A minibinder against a nuclear transport factor 2 family protein

The starting design was a 79-residue minibinder that laid its sheet against a helix of the target, an Actinomycetes protein of the nuclear transport factor 2 family, and paired its first strand with a target strand. All structures and binding effects here were computed, and none was tested experimentally.

Target sequence: MTDDQQSGDQQNADGAQNAGDRQTIADALRTVQTYLDGLYAGDVDLLGEAFHEKARLFSATEDELVALDVPAYLAIVAGRPSPASRGDARVDEIVEVSPAGPSTVHVRVRNRYLPKQFTDDLVIVEDRGRWQIISKVWHYDLI

Starting binder: GSYRVRRVDAETEEELKAFVRAEMEENGLSEDEARENYFFIAIDPDDLDDTEVLSFDDVMDDDGPPIDLSIHLFQNLRR

Computed backbone of the complex, before any changes:
């Protein structure tokens, strides 16, 4: 928990750590934006760029656990009409961000594929110079 | 730390600053507290490689970022 260190020294260390965290968040958010753009457009090329090849995707919303790899997920997206093709209003938002370290960021996002409202918990990692989603766990509500 | 994120809804620089001041009031933050607890990320929807981290002062004290960028306010949840 909190150590009783002097705030003056901690402020300088916190300032340097905050700057590193902010750049790490910015790097991960470019991937989040690619993901949200891909979802709205139904663009499997953008989604394939956003996901790490080893990524796994899960949901416990339905009776049986859904577990997908990236090719299976992209096939689902390709096999459905995109929100853009349906003329749906684009409704997505970045809700919360928590960097775990210089190569790992948790991001909670919301997006919409009517009649479903999705909440996605994404883990985004830096691997060999690229920031990509390594884990997506989602829940949806019917609206 | 963890951050709450809000997309800025503003069509002018004046509206951007008003949005930030409204967030400060809602959260009960002084200017010094906001300077410590807020930062921003500006995303160019036409060029994601041109994503920029901005401080509170970058937004409030000088000409702010181009308003046609997608600007997100990050609030530190642990402060």

Binder Tyr3 and Val5 made backbone hydrogen bonds to target Val97 and Val95, respectively, while binder Ser2 bonded to target Ser98. Binder Tyr3, Ile41 and Phe74 gathered around target Ile25 on the helix. Toward one end of that helix, binder Phe39 and Val53 rested against target Arg22. Toward the other, binder Leu48 covered target Gln33 and Thr34, and binder Asp49 formed a salt bridge with target Arg30. Each round mutated the best binder so far, called the template.

Round 1 changed Tyr3 to Val, Tyr38 to Thr, Leu48 to Tyr and Thr51 to Tyr, and was predicted to impair binding severely. The new tyrosines added hydrogen bonds, from position 48 to target Asp37 and from position 51 to target Gln23 and Asp27. Binder Val3 kept the strand pairing but no longer reached target Ile25 or Pro99, and the bond to target Ser98 disappeared. Those losses may have outweighed the polar gains.

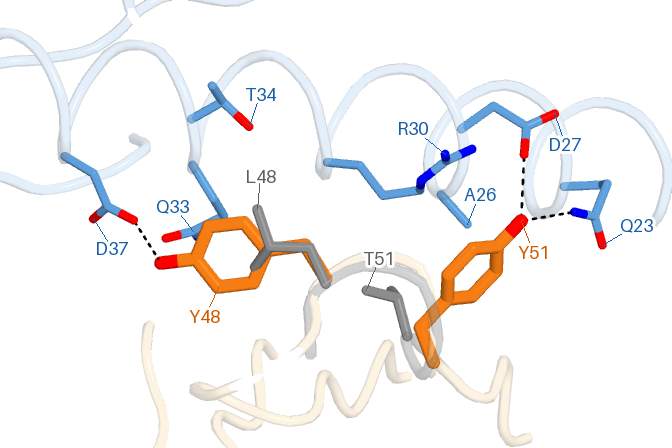
Leu48 to Tyr and Thr51 to Tyr, with old side chains gray and new ones orange, beside target residues in blue, including Gln23, Asp27, Arg30 and Asp37. In every panel, a dashed line is a polar contact in that particular model; the description keeps to bonds found in a majority of the models.

Round 2 combined Tyr38 to Phe, Thr51 to Val, Ser70 to Leu and His72 to Phe, and was predicted to improve binding. Where the histidine had only grazed target Ile94, the phenylalanine lay against both it and target Leu29, bridging strand and helix. Binder Leu70 reached target Gln33, Val51 shifted from target Arg30 to Ala26, and position 38 stayed peripheral. Binder Ile41 and Ile43 also met target Leu29. Better burial of this nonpolar patch probably helped, though no mutation was isolated. All four entered the template.

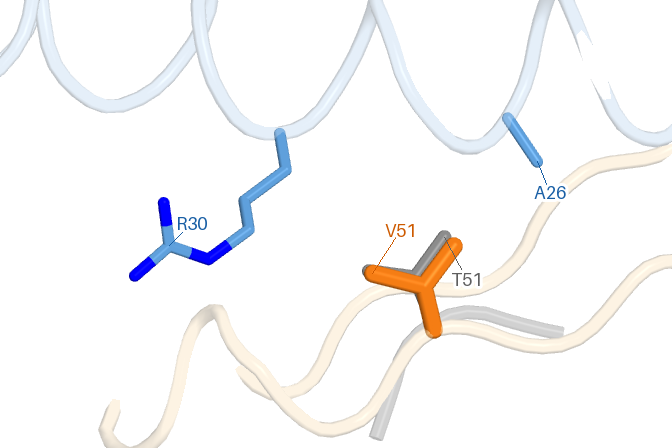
Thr51 to Val, with target Ala26 and Arg30.

In round 3, Glu11 to Asp, Ile41 to Val, Leu48 to Pro and Phe72 to Leu made the design much less likely to bind, by the model. Binder Val41 lost target Ile25 and Ala26, Pro48 only skimmed the helix, and Leu72 fell short of the ring's contacts with target Leu29 and Ile94. The salt bridge also went, while position 11 made no stable contact either way. The interface seems to have thinned in several places at once.

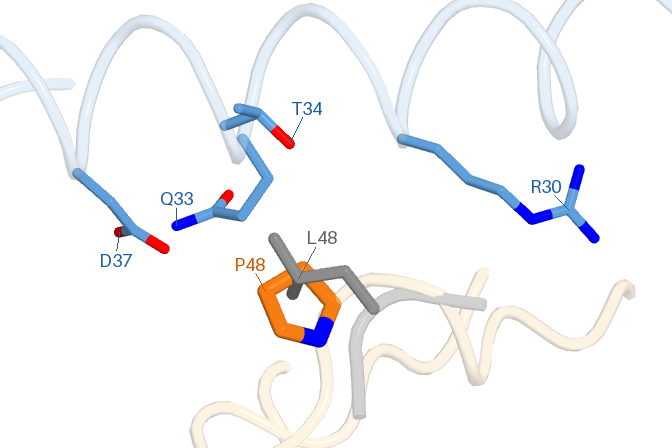
Leu48 to Pro, with target Arg30, Gln33, Thr34 and Asp37.

Round 4 brought Ser2 to Thr, Ile41 to Val, Leu69 to Tyr and Phe74 to Ile, which together were predicted to stabilize the complex. Binder Thr2 kept the hydrogen bond to target Ser98, and the backbone of binder Gly1 added another. Yet binder Val41 and Ile74 both gave up target Ile25, packing around target Leu29 loosened, and binder Tyr69 found no lasting partner. The contacts do not readily explain the gain. This design became the template.

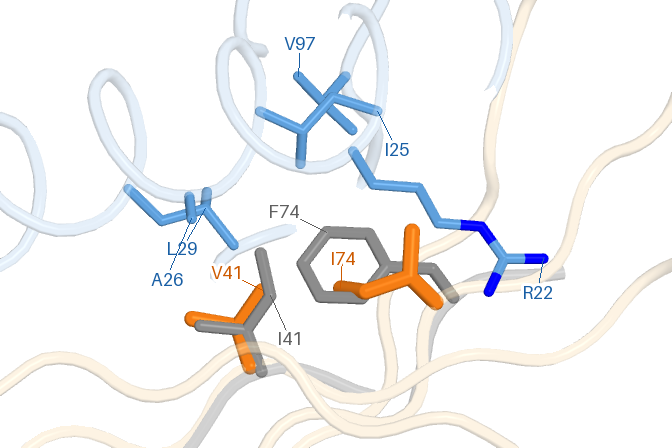
Ile41 to Val and Phe74 to Ile, near target Ile25, Ala26, Leu29 and Val97.

Round 5 tried Tyr3 to Trp, Val5 to Ala, Ile43 to Lys and Leu70 to Val, and the predicted complex was strongly destabilized. Binder Trp3 held target Ile25 but lost Pro99. Binder Ala5 retained only target Ile94, giving up the backbone bond to target Val95. Binder Lys43 settled against target Arg30 and Gln33, and the salt bridge to that arginine vanished, perhaps disturbed by the added positive charge.

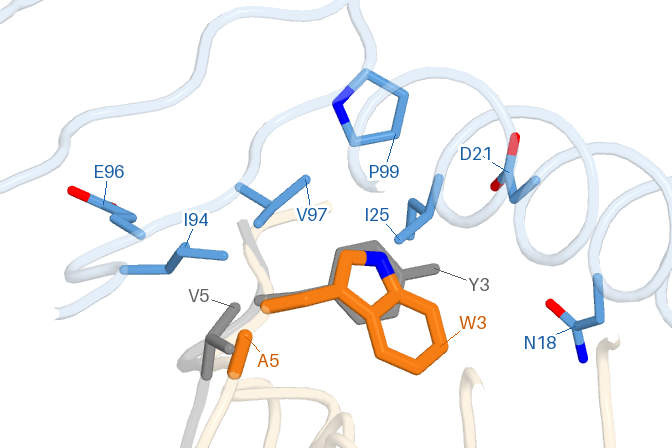
Tyr3 to Trp and Val5 to Ala, near target Ile25, Ile94, Val97 and Pro99.

With Arg4 to Gln, Val5 to Phe, Val41 to Ala and Val53 to His, round 6 was far less likely to bind, by the model. The binder could not be placed reliably, so its new contacts are unknown. In the template, Val5 fitted along target residues Ile94 to Val97, and Val41 met target Ala26 and Leu29. A ring may have crowded the first site while alanine underfilled the second.

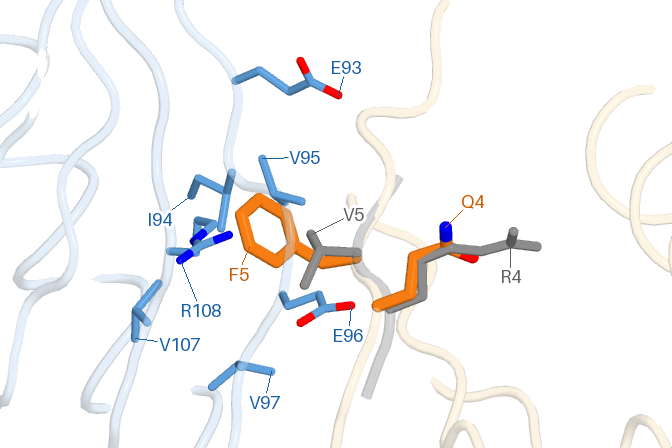
Val5 to Phe and Arg4 to Gln, with the variant laid onto the template's pose, near target Ile94, Val95, Glu96 and Val97.

Round 7 changed Tyr3 to Ile, Val5 to Ala, Phe39 to His and Ser55 to Gln, with a large predicted impairment of binding. Again no trustworthy arrangement emerged. The template's Tyr3 and Phe39 had both contacted target Ile25, so replacing them while shortening binder Val5 plausibly weakened the hold on helix and strand together.

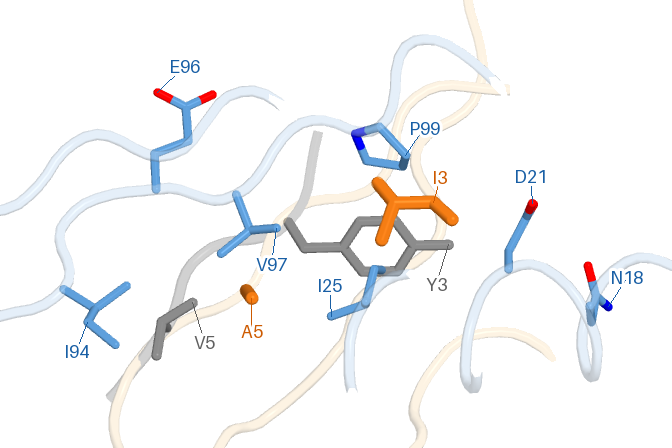
Tyr3 to Ile and Val5 to Ala, with target Ile25, Ile94, Val97 and Pro99.

Round 8 introduced Thr2 to Val, Phe39 to Leu, Leu48 to Ile and Asp49 to Ser, and was predicted to destabilize the complex greatly. Binder Val2 lacked a hydroxyl and lost the bond to target Ser98, and the uncharged Ser49 could not form a salt bridge with target Arg30. Binder Leu39 lost target Ile25, whereas Ile48 kept the leucine's partners. Extra nonpolar contacts from binder Val51 and Ile74 apparently did not compensate.

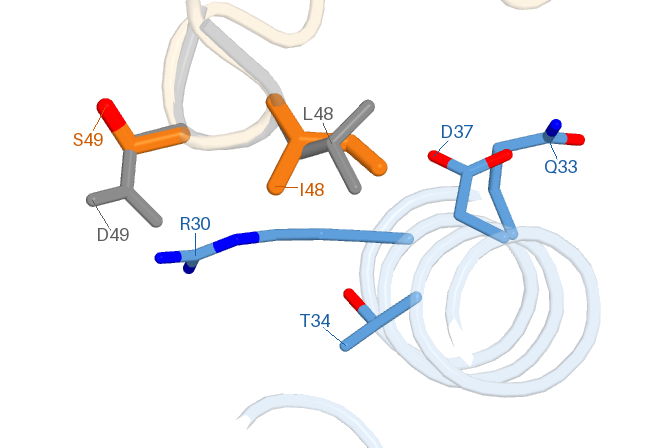
Leu48 to Ile and Asp49 to Ser, beside target Arg30, Gln33, Thr34 and Asp37.

In round 9 the mutations were Tyr3 to Val, Phe39 to Asn, Leu48 to Ser and Ile74 to Phe, and predicted binding fell sharply. The restored ring at 74 reached target Ile25, but binder positions 3 and 39 both let go of it, and binder Ser48 only brushed the helix. Binder Val5, though unchanged, lost its backbone bond to target Val95, suggesting that the strand pairing depends on the surrounding side chains.

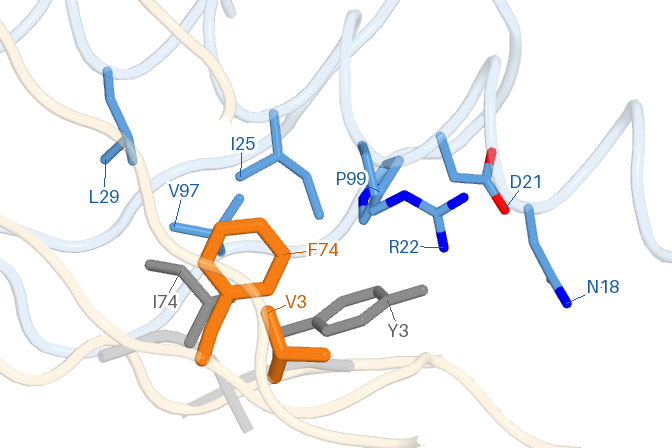
Tyr3 to Val and Ile74 to Phe, near target Ile25, Leu29, Val97 and Pro99.

Round 10 combined Tyr3 to Thr, Val5 to Ala, Phe39 to Asn and Ile43 to Tyr, leaving the design much less likely to bind in the model. The binder sat differently. Its Ala5 now paired with target Val97 instead of Val95, its Thr3 bonded to target Asp21, and its Asn39 left the interface. Binder Tyr43 covered target Ile25, Ala26 and Leu29, but this seems to have been a poor exchange for the original strand register.

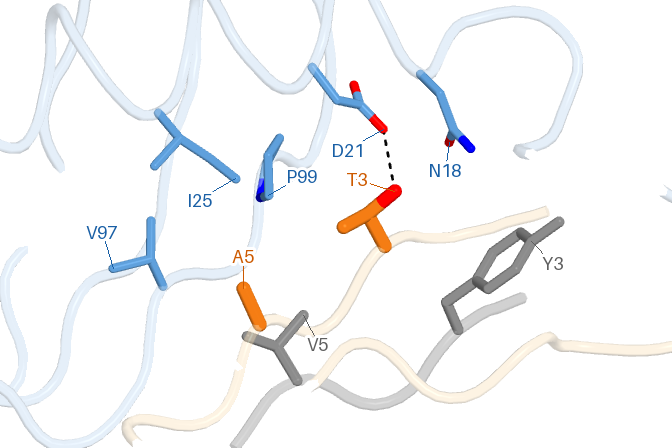
Tyr3 to Thr and Val5 to Ala, with the old binder laid onto the new pose, near target Asp21, Ile25, Val97 and Pro99.

Round 11 made Tyr3 to Phe, Arg4 to Phe, Phe72 to Trp and Ile74 to Leu, and was predicted to impair binding heavily. There was no dependable pose to inspect. In the template, positions 4 and 74 were marginal, while Tyr3 lay among target Ile25, Val97 and Pro99, and Phe72 met target Ile94. The lost hydroxyl or the bulkier indole could have mattered, but the cause is unresolved.

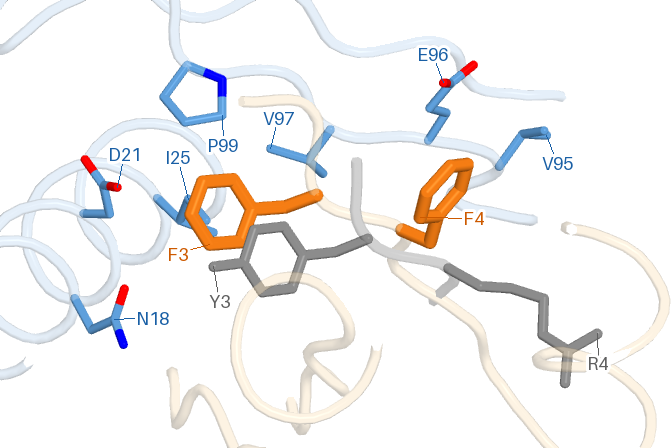
Tyr3 to Phe and Arg4 to Phe, with target Asp21, Ile25, Val95, Val97 and Pro99.

Val5 to Ile, Glu36 to Lys, Ile43 to Asp and Ser55 to Ile followed in round 12, greatly destabilizing the modelled complex. The binder's placement was again uncertain. Of these positions only Val5 had been firmly engaged, and its site may have little spare room. The aspartate could also have been costly, since binder Ile43 had sat close to the nonpolar target Leu29.

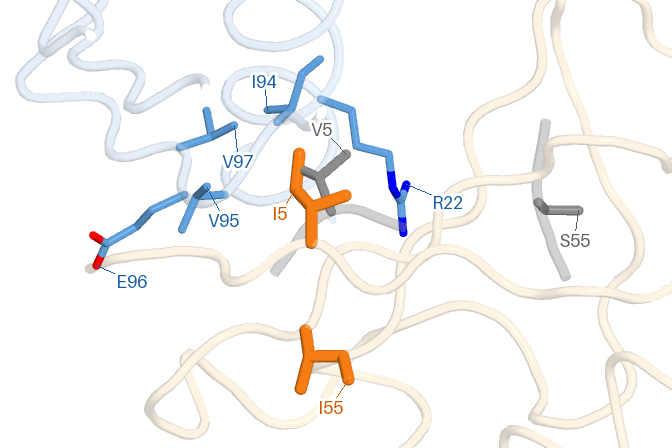
Val5 to Ile and Ser55 to Ile, with target Arg22 and Ile94 through Val97.

Round 13 changed Arg4 to Val, Phe39 to Tyr, Asp49 to Glu and Val51 to Leu, and was predicted to impair binding. Binder Tyr39 kept target Arg22 but lost Ile25, and binder Glu49 did not hold the salt bridge. Binder Leu51 added contact with target Ala26, and position 4 remained marginal. Either loss could have contributed.

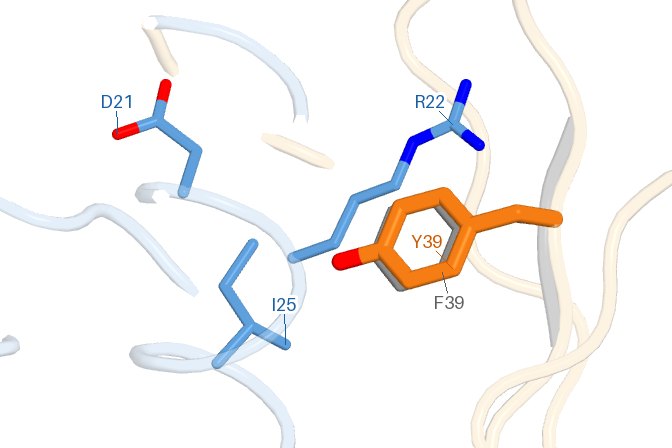
Phe39 to Tyr, beside target Asp21, Arg22 and Ile25.

In round 14, Gly1 to Ser, Phe39 to Leu, Asp49 to Glu and Val53 to Ala made binding less likely, by the model. This time binder Glu49 did form the salt bridge, so glutamate does not preclude it. Binder Ser1 kept the backbone bond to target Ser98, and Ala53 drew closer to target Arg22. The evident loss was again between binder position 39 and target Ile25, making it a reasonable suspect.

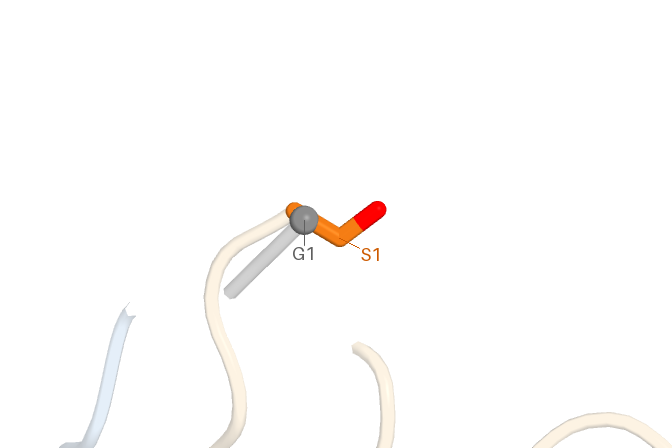
Gly1 to Ser, with no target residue near enough to be drawn.

Round 15 tried Val41 to Ile, Leu48 to Pro, Phe72 to Tyr and Ile74 to Phe, and was predicted to destabilize the complex severely. Binder Ile41 and Phe74 regained target Ile25, and Tyr72 reached target Leu29 and bonded to target Gln33. However, binder Pro48 abandoned target Gln33 and Thr34, and Gly1 lost its bond to target Ser98. As in round 3, proline may have served this loop poorly, though crowding among the larger side chains is also possible.

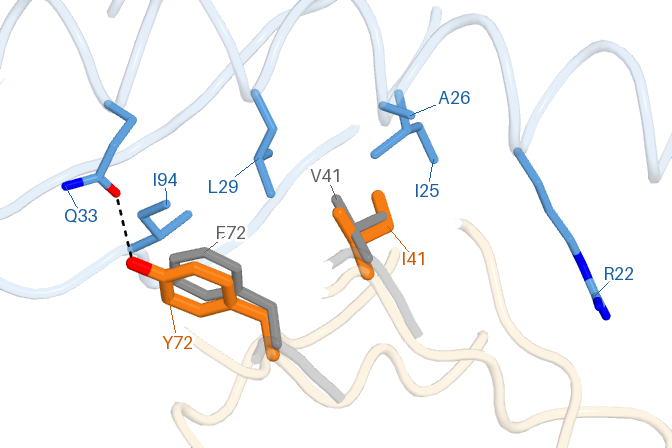
Val41 to Ile and Phe72 to Tyr, near target Ile25, Leu29, Gln33 and Ile94.

Round 16 brought Tyr3 to Trp, Phe39 to Leu, Leu48 to Val and Val53 to Asn, and predicted binding was far poorer. Binder Trp3 lost target Pro99, Leu39 lost target Ile25, and Val48 traded target Thr34 for Arg30. Binder Asn53 gained hydrogen bonds to target Arg22 and Gln23, but such bonds compete with water and may have repaid little of the lost packing.

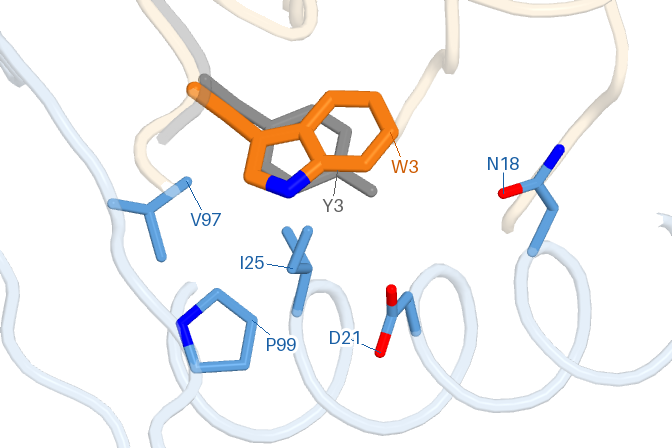
Tyr3 to Trp, with target Asn18, Asp21, Ile25, Val97 and Pro99.

The best design overall was the round 4 template, which had a confidently modelled interface and was predicted to bind better than the start. It carried Ser2 to Thr, Tyr38 to Phe, Ile41 to Val, Thr51 to Val, Leu69 to Tyr, Ser70 to Leu, His72 to Phe and Phe74 to Ile.

Final binder: GTYRVRRVDAETEEELKAFVRAEMEENGLSEDEARENFFFVAIDPDDLDDVEVLSFDDVMDDDGPPIDYLIFLIQNLRR

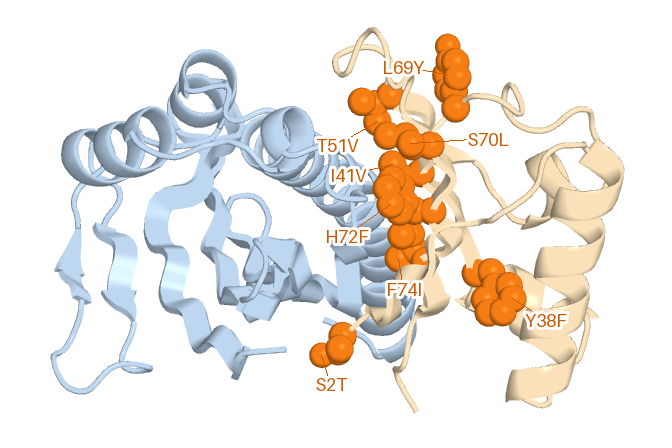
The whole final complex, with the target pale blue, the binder pale orange and side chains that differ from the start as orange spheres.

Because mutations always came in groups, the preferences of single positions are inferences. The predictions favor a binder strand paired with target Val95 and Val97, with tyrosine at binder position 3 spanning target Ile25 and Pro99, a compact valine at 5, and a small hydroxyl side chain at 2 for target Ser98. Along the helix they favor binder Phe39 against target Arg22 and Ile25, binder Leu48 over target Gln33 and Thr34, and binder Asp49 opposite target Arg30. Between these anchors they favor nonpolar binder side chains: phenylalanine at 72, leucine at 70, valine at 41 and 51, and isoleucine at 74. They disfavor replacing binder Tyr3 or Phe39, even with other aromatics, resizing Val5, putting proline or a small residue at 48, and giving up established packing for extra hydrogen bonds along the helix.